Q: The target is a helix-turn-helix transcriptional regulator from Azospirillaceae: MTVTLTFREAECLRLLAEGEGVKHIAFELGIKPKSVDAYLLRARRKLGAKTSTHAVAVAMSMGLLKP

The starting antibody Fv, numbered sequentially along each chain, is: VH: QVQLVQSGAEVKKPGSSVKVSCKASGYTFTSHQINWVRQAPGQGLEWMGRILPDSGSADYNGKFKGRVTITADKSTSTAYMELSSLRSEDTAVYYCARLYDPDYYFDYWGQGTLVTVSS VL: DIVMTQTPLSLPVTPGEPASISCRSSKSLVVLAGVTALYWYLQKPGQSPQLLIYQVSNRLSGVPDRFSGSGSGTDFTLKISRVEAEDVGVYYCAQALSKPRTFGGGTKVEIK

A: All structures and binding changes here are computed predictions, not laboratory measurements.

Q: What's the binding verdict on heavy p.Leu52Gly/p.Pro102Val with light p.Tyr39Ser/p.Gln55Leu?

A: Unfavorable: much weaker predicted binding. In the parent sequence, heavy Leu52 in CDR-H2 rests against target Gly30 and Ile31, while heavy Pro102 in CDR-H3 makes backbone hydrogen bonds with target Phe7 and Arg8. Both light residues only graze target Phe7. The variant has no reliable pose, so its contacts cannot explain the loss.

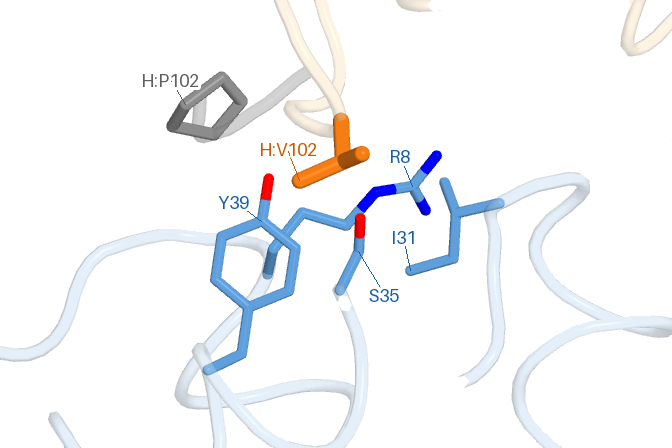
Heavy p.Pro102Val laid onto the parent pose near target Arg8 and Tyr39, with the old side chain gray, the new orange and target residues blue. In every panel, a dashed line is a polar contact in that particular model; the text counts only contacts that most of the models share.

Q: Following heavy p.Asp101Glu, how does the binder compare with the parent sequence?

A: It is predicted to bind worse. Asp101 in CDR-H3 packs against target Arg8, forms a salt bridge with it and hydrogen-bonds to target Tyr39. Glutamate keeps the bridge and reaches target Ile31, but loses the other interactions. The right charge alone seems insufficient.

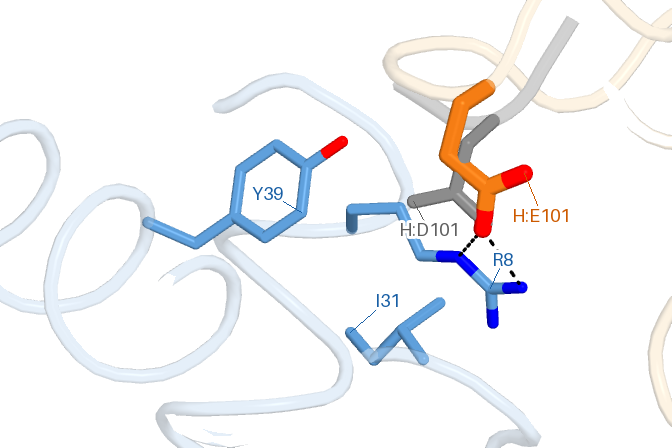
Heavy p.Asp101Glu with target Arg8, Ile31 and Tyr39.

Q: Does heavy p.Ser57Thr/p.Asp101Pro with light p.Leu32Ile/p.Arg101Ser favor binding or disfavor it?

A: The prediction strongly disfavors it, and no dependable pose emerges. Originally, heavy Ser57 brushes target Phe27, light Leu32 in CDR-L1 touches target Leu5, Ala10 and Leu65, and light Arg101 lies near the like-charged target Arg8. Proline cannot supply heavy Asp101's salt bridge, a plausible but unisolated cause.

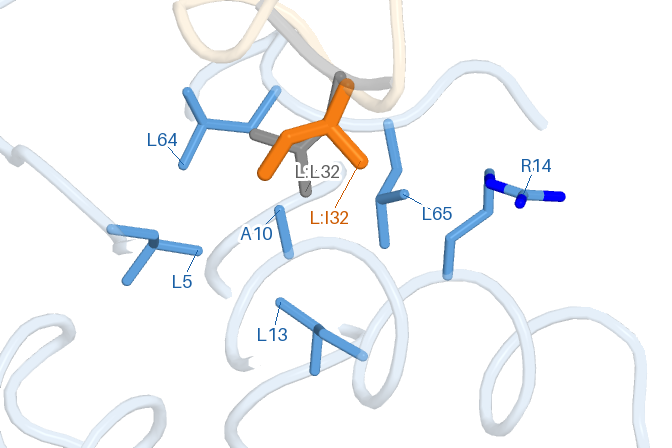
Light p.Leu32Ile with target Leu5, Ala10 and Leu65.

Q: How would heavy p.His32Tyr/p.Leu52Tyr/p.Pro102Glu with light p.Val35Leu change the interaction?

A: It is expected to weaken it. Heavy Tyr52 adds contact with target Lys32, and heavy Glu102 gains a salt bridge to target Arg42 but approaches the negative target Glu9. Light position 35 in CDR-L1 loses target Leu5 and Ala10, and heavy Arg50 loses its hydrogen bond to target Phe27's backbone. Heavy position 32 makes no steady contact either way. The losses apparently outweigh the gains.

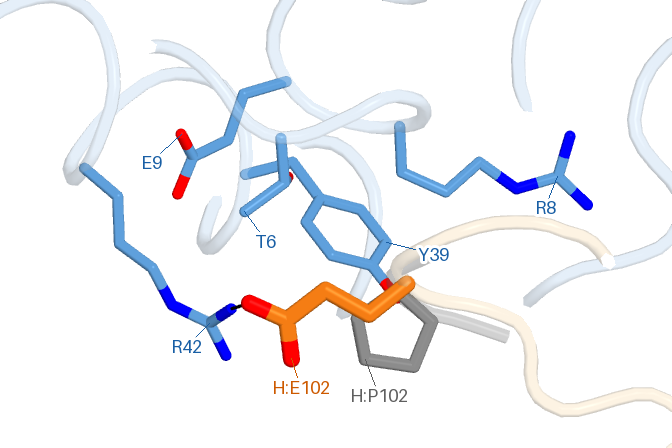
Heavy p.Pro102Glu with target Arg8, Glu9 and Arg42.

Q: Would heavy p.Gln33Tyr/p.Leu52Tyr/p.Pro102Glu with light p.Ala37Gly hurt the binder's grip?

A: Yes, predicted binding falls sharply, with no trustworthy pose. Heavy Gln33 in CDR-H1 had hydrogen-bonded to the backbone of target Leu29 and Gly30, and light Ala37 had touched target Phe7. The previous variant keeps a pose with the same Tyr52 and Glu102, so losing that amide or methyl group may add to the damage.

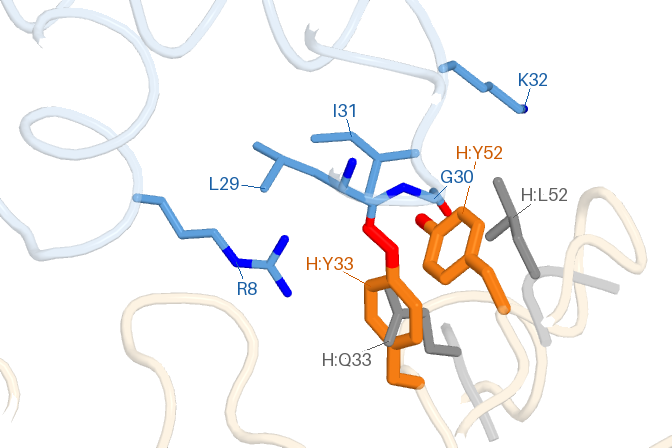
Heavy p.Gln33Tyr/p.Leu52Tyr with target Leu29, Gly30, Ile31 and Lys32.

Q: What's the verdict on heavy p.Asp54Leu/p.Asp103Tyr with light p.Gln55Asp/p.Ala96Val?

A: Unfavorable: weaker modelled binding. In CDR-H3, heavy position 103 trades its hydrogen bond to target Phe7's backbone for packing against target Thr6, and light Asp55 loses touch with the target. Heavy Leu54 and light Val96 retain their respective contacts with target Lys32 and Phe7. Heavy Gln33 and Arg50 also lose bonds to the target backbone, so reduced hydrogen bonding may be responsible.

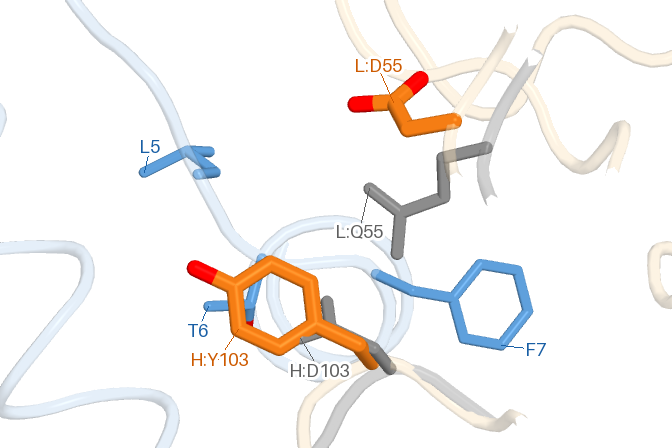
Heavy p.Asp103Tyr and light p.Gln55Asp with target Leu5, Thr6 and Phe7.

Q: Following heavy p.Asp103Gln with light p.Val31Ile/p.Leu32Phe/p.Tyr39Ala, how does the binder compare?

A: It is predicted to bind better, and becomes the parent sequence. Light Phe32 keeps leucine's contacts and adds target Leu13, Ala59 and Leu64, suggesting that the ring fills this hydrophobic patch more fully. Heavy Gln103 preserves the bond to target Phe7's backbone while packing against target Thr6. Light Ile31 exchanges target Glu11 for Arg14, and light Ala39 and Val35 no longer touch target Phe7. No single mutation can take the credit from this comparison.

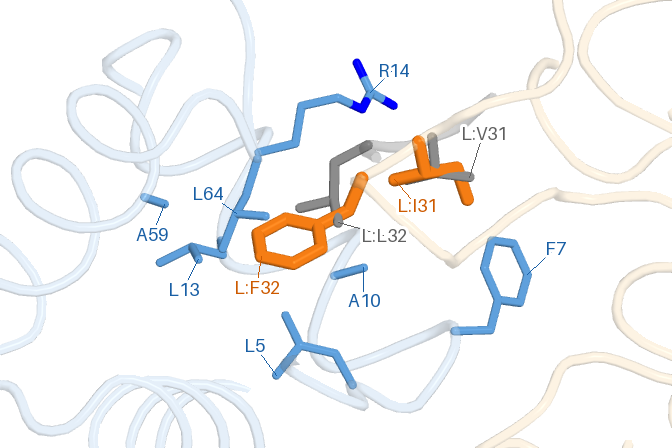
Light p.Leu32Phe/p.Val31Ile with target Phe7, Leu13, Arg14, Ala59 and Leu64.

Q: Does heavy p.Asp101Thr favor binding or disfavor it?

A: It strongly disfavors predicted binding, and no convincing pose remains. Threonine is uncharged and cannot form aspartate's salt bridge with target Arg8. Together with the glutamate result, this suggests that the site needs both negative charge and a short reach.

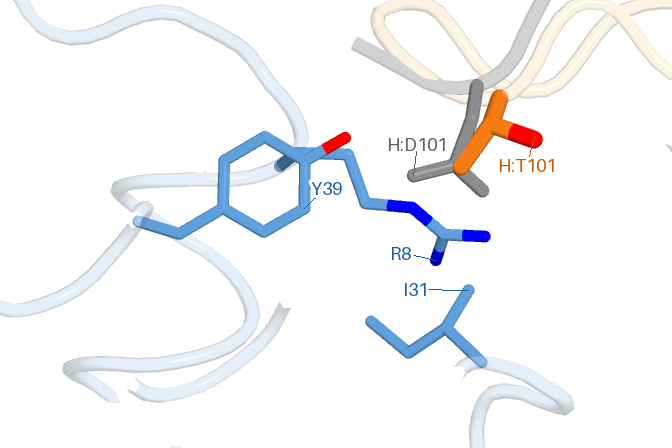
Heavy p.Asp101Thr with target Arg8, Ile31 and Tyr39.

Q: How would heavy p.Gln103Asp with light p.Ile31Val/p.Ala33Gly/p.Ala96Ser change the interaction?

A: It is expected to weaken it greatly. Light Gly33 keeps the backbone hydrogen bond to target Leu64 but no longer packs against it, and light Ser96 in CDR-L3 only skims target Phe7, where alanine had packed. Light Val31 swaps target Arg14 for Glu11, while heavy Asp103 retains glutamine's contacts. Thinner nonpolar packing is one possible explanation.

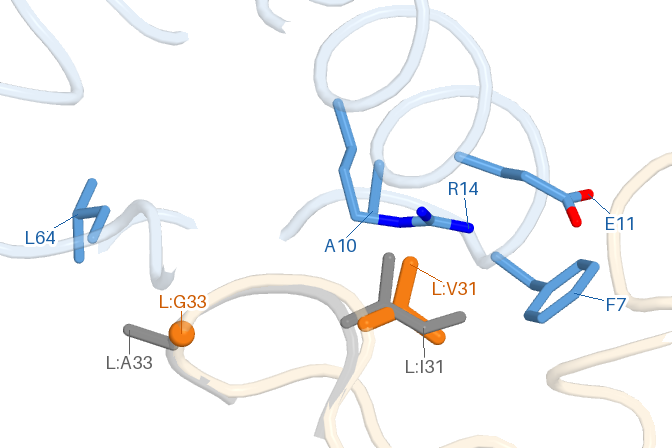
Light p.Ile31Val/p.Ala33Gly with target Phe7, Glu11, Arg14 and Leu64.

Q: Would heavy p.Gln103Trp/p.Tyr104Val with light p.Val35Met/p.Gln55Trp hurt the grip?

A: Yes, modelled binding is far weaker. Heavy Trp103 loses the bond to target Phe7's backbone. Heavy Val104 still touches target Phe7 and Arg8, though without an aromatic ring, and light Met35 keeps valine's contacts. Light Trp55 gains packing against target Thr6 and Phe7, but light Phe32 loses target Ala59, and light Lys99 its bond to target Glu28's backbone. The bulky replacements may disturb the fit.

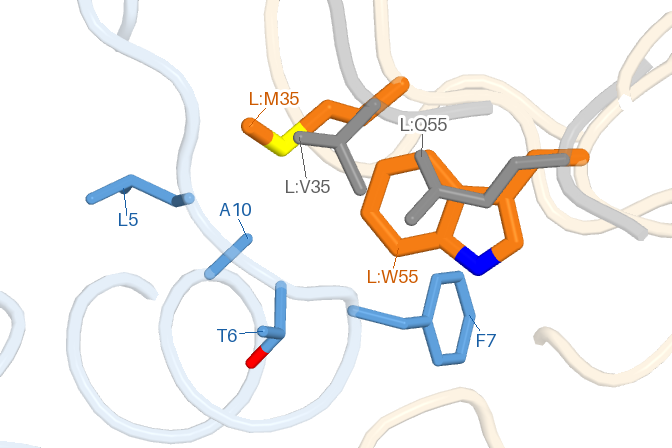
Light p.Val35Met/p.Gln55Trp with target Leu5, Thr6, Phe7 and Ala10.

Q: What's the verdict on heavy p.Arg50Asn/p.Pro102Leu with light p.Phe32Ile/p.Ala33Leu?

A: Unfavorable: much weaker computed binding. The shorter heavy Asn50 in CDR-H2 no longer reaches target Phe27's backbone, and light Ile32 gives up target Leu13, Ala59 and Leu64. Light Leu33 holds alanine's contacts, and heavy Leu102 keeps its backbone bonds while adding target Thr6 and Tyr39. That extra packing apparently cannot compensate.

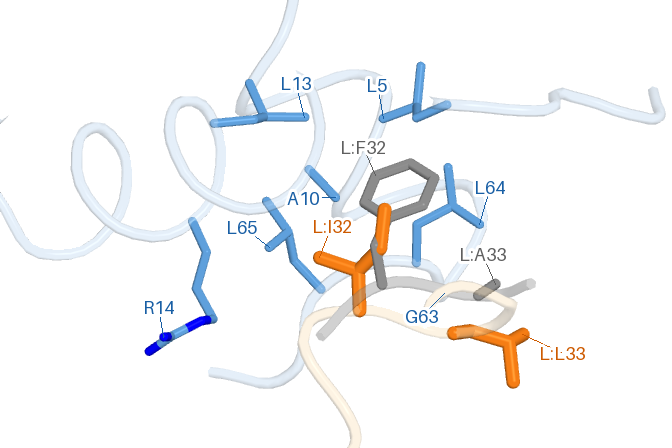
Light p.Phe32Ile/p.Ala33Leu with target Leu13, Leu64 and Leu65.

Q: Following heavy p.Asp54Glu, how does the binder compare with the parent sequence?

A: It is predicted to bind comparably, and the parent sequence stays. Either acid at this CDR-H2 position lies against target Lys32, whose flexible side chain may accommodate both lengths. A new backbone hydrogen bond from light Ile31 to target Arg14 brings no evident benefit.

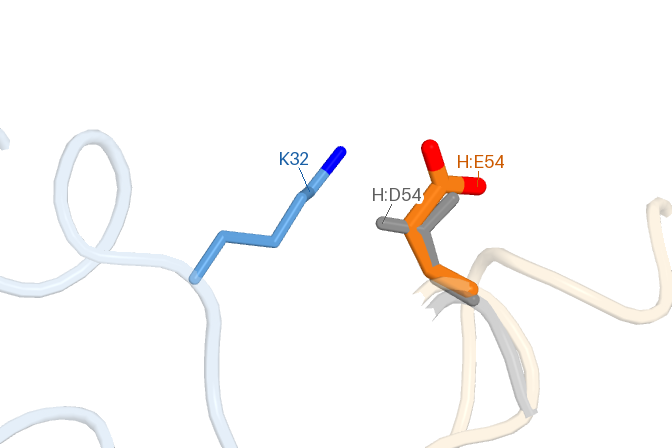
Heavy p.Asp54Glu with target Lys32.

Q: Does light p.Gln55Ile favor binding or disfavor it?

A: The prediction favors it, and it joins the parent sequence. Glutamine in CDR-L2 only grazes target Leu5, Thr6 and Phe7, whereas isoleucine packs against the Phe7 ring. Light Val35 regains target Phe7, and light Ile31 adds target Glu11. A compact, branched hydrocarbon seems to suit this aromatic neighbor. Leucine and tryptophan appeared here only alongside other mutations, so their own effects are unknown.

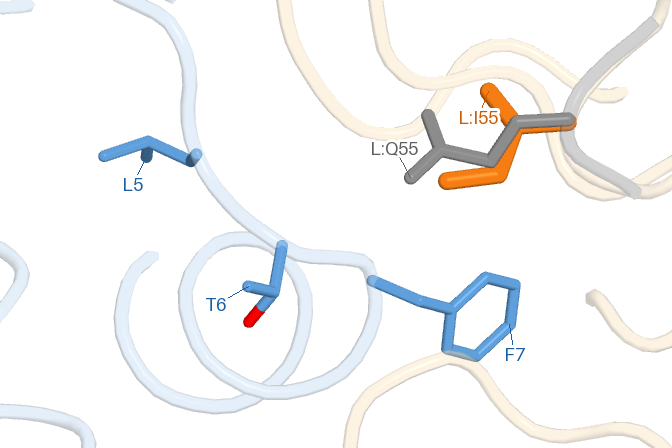
Light p.Gln55Ile with target Leu5, Thr6 and Phe7.

Q: How would heavy p.Pro102Met change the interaction?

A: It is expected to weaken it severely, leaving no credible pose. Proline's ring may hold CDR-H3 in shape for its backbone bonds with target Phe7 and Arg8. Glutamate and leucine can keep those bonds, but every variant replacing this proline ranks lower, and methionine shows the cost of a replacement alone.

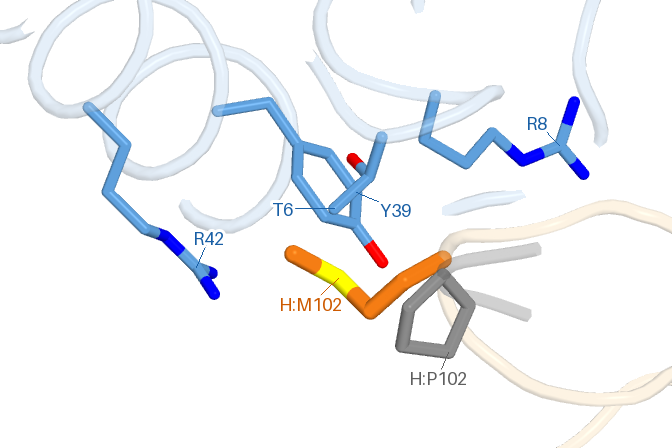
Heavy p.Pro102Met laid onto the parent pose near target Thr6, Arg8, Tyr39 and Arg42.

Q: Would heavy p.Gln103Asp hurt the grip?

A: Yes, it is predicted to weaken binding. Aspartate keeps the hydrogen bond to target Phe7's backbone but here loses packing against target Thr6. An earlier Asp103 variant kept that packing, so glutamine's advantage may reflect its neutrality as well as its reach.

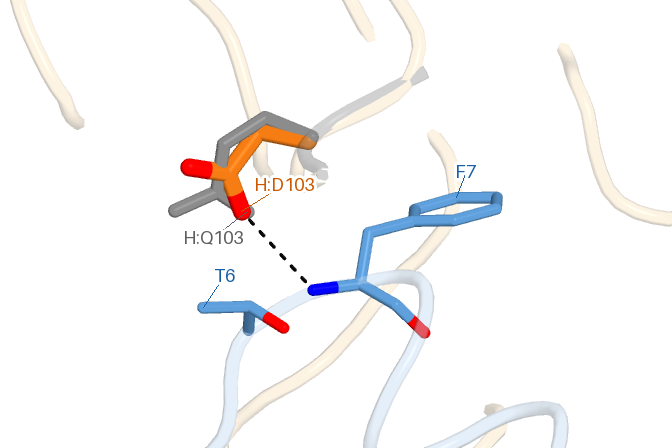
Heavy p.Gln103Asp with target Thr6 and Phe7.

Q: Which design is best overall?

A: The one carrying heavy p.Asp103Gln with light p.Val31Ile/p.Leu32Phe/p.Tyr39Ala/p.Gln55Ile. It has a confidently modelled interface and is predicted to bind far better than the start.

Its sequence is: VH: QVQLVQSGAEVKKPGSSVKVSCKASGYTFTSHQINWVRQAPGQGLEWMGRILPDSGSADYNGKFKGRVTITADKSTSTAYMELSSLRSEDTAVYYCARLYDPQYYFDYWGQGTLVTVSS VL: DIVMTQTPLSLPVTPGEPASISCRSSKSLVIFAGVTALAWYLQKPGQSPQLLIYIVSNRLSGVPDRFSGSGSGTDFTLKISRVEAEDVGVYYCAQALSKPRTFGGGTKVEIK

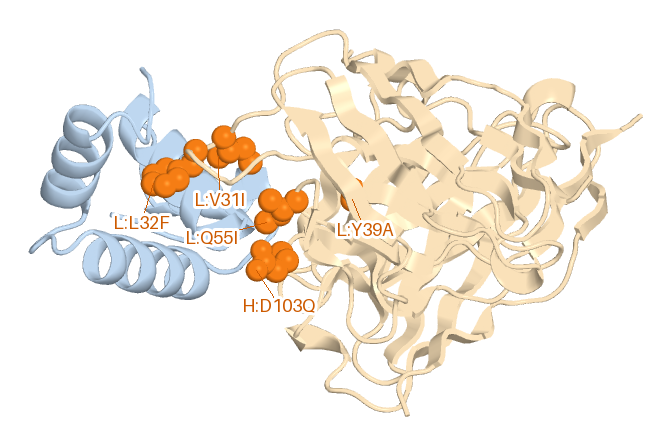
The final complex, with the target pale blue, the binder pale orange and side chains that differ from the start as orange spheres.

Q: What does this target want from a binder?

A: The predictions favor surrounding target Phe7 with compact nonpolar side chains, namely light Ile31, Val35, Ala37, Ile55 and Ala96, alongside aromatic heavy Tyr104. They also favor light Phe32 in the hydrophobic patch around target Leu13, Ala59 and Leu64, with light Ala33 beside it.

The best single-mutation evidence supports light Ile55 and three CDR-H3 residues: short, acidic Asp101 for target Arg8 and Tyr39, rigid Pro102, and neutral, hydrogen-bonding Gln103. Heavy Gln33 and Arg50 bond to the target backbone between Phe27 and Gly30, and heavy position 54 accepts either acid.

The predictions argue against replacing heavy Asp101 or Pro102. More tentatively, since these mutations came in groups, they discourage bulky aromatics at heavy 103, stripping the methyl groups from the light-chain alanines, and trading hydrogen bonds to the target backbone for extra packing.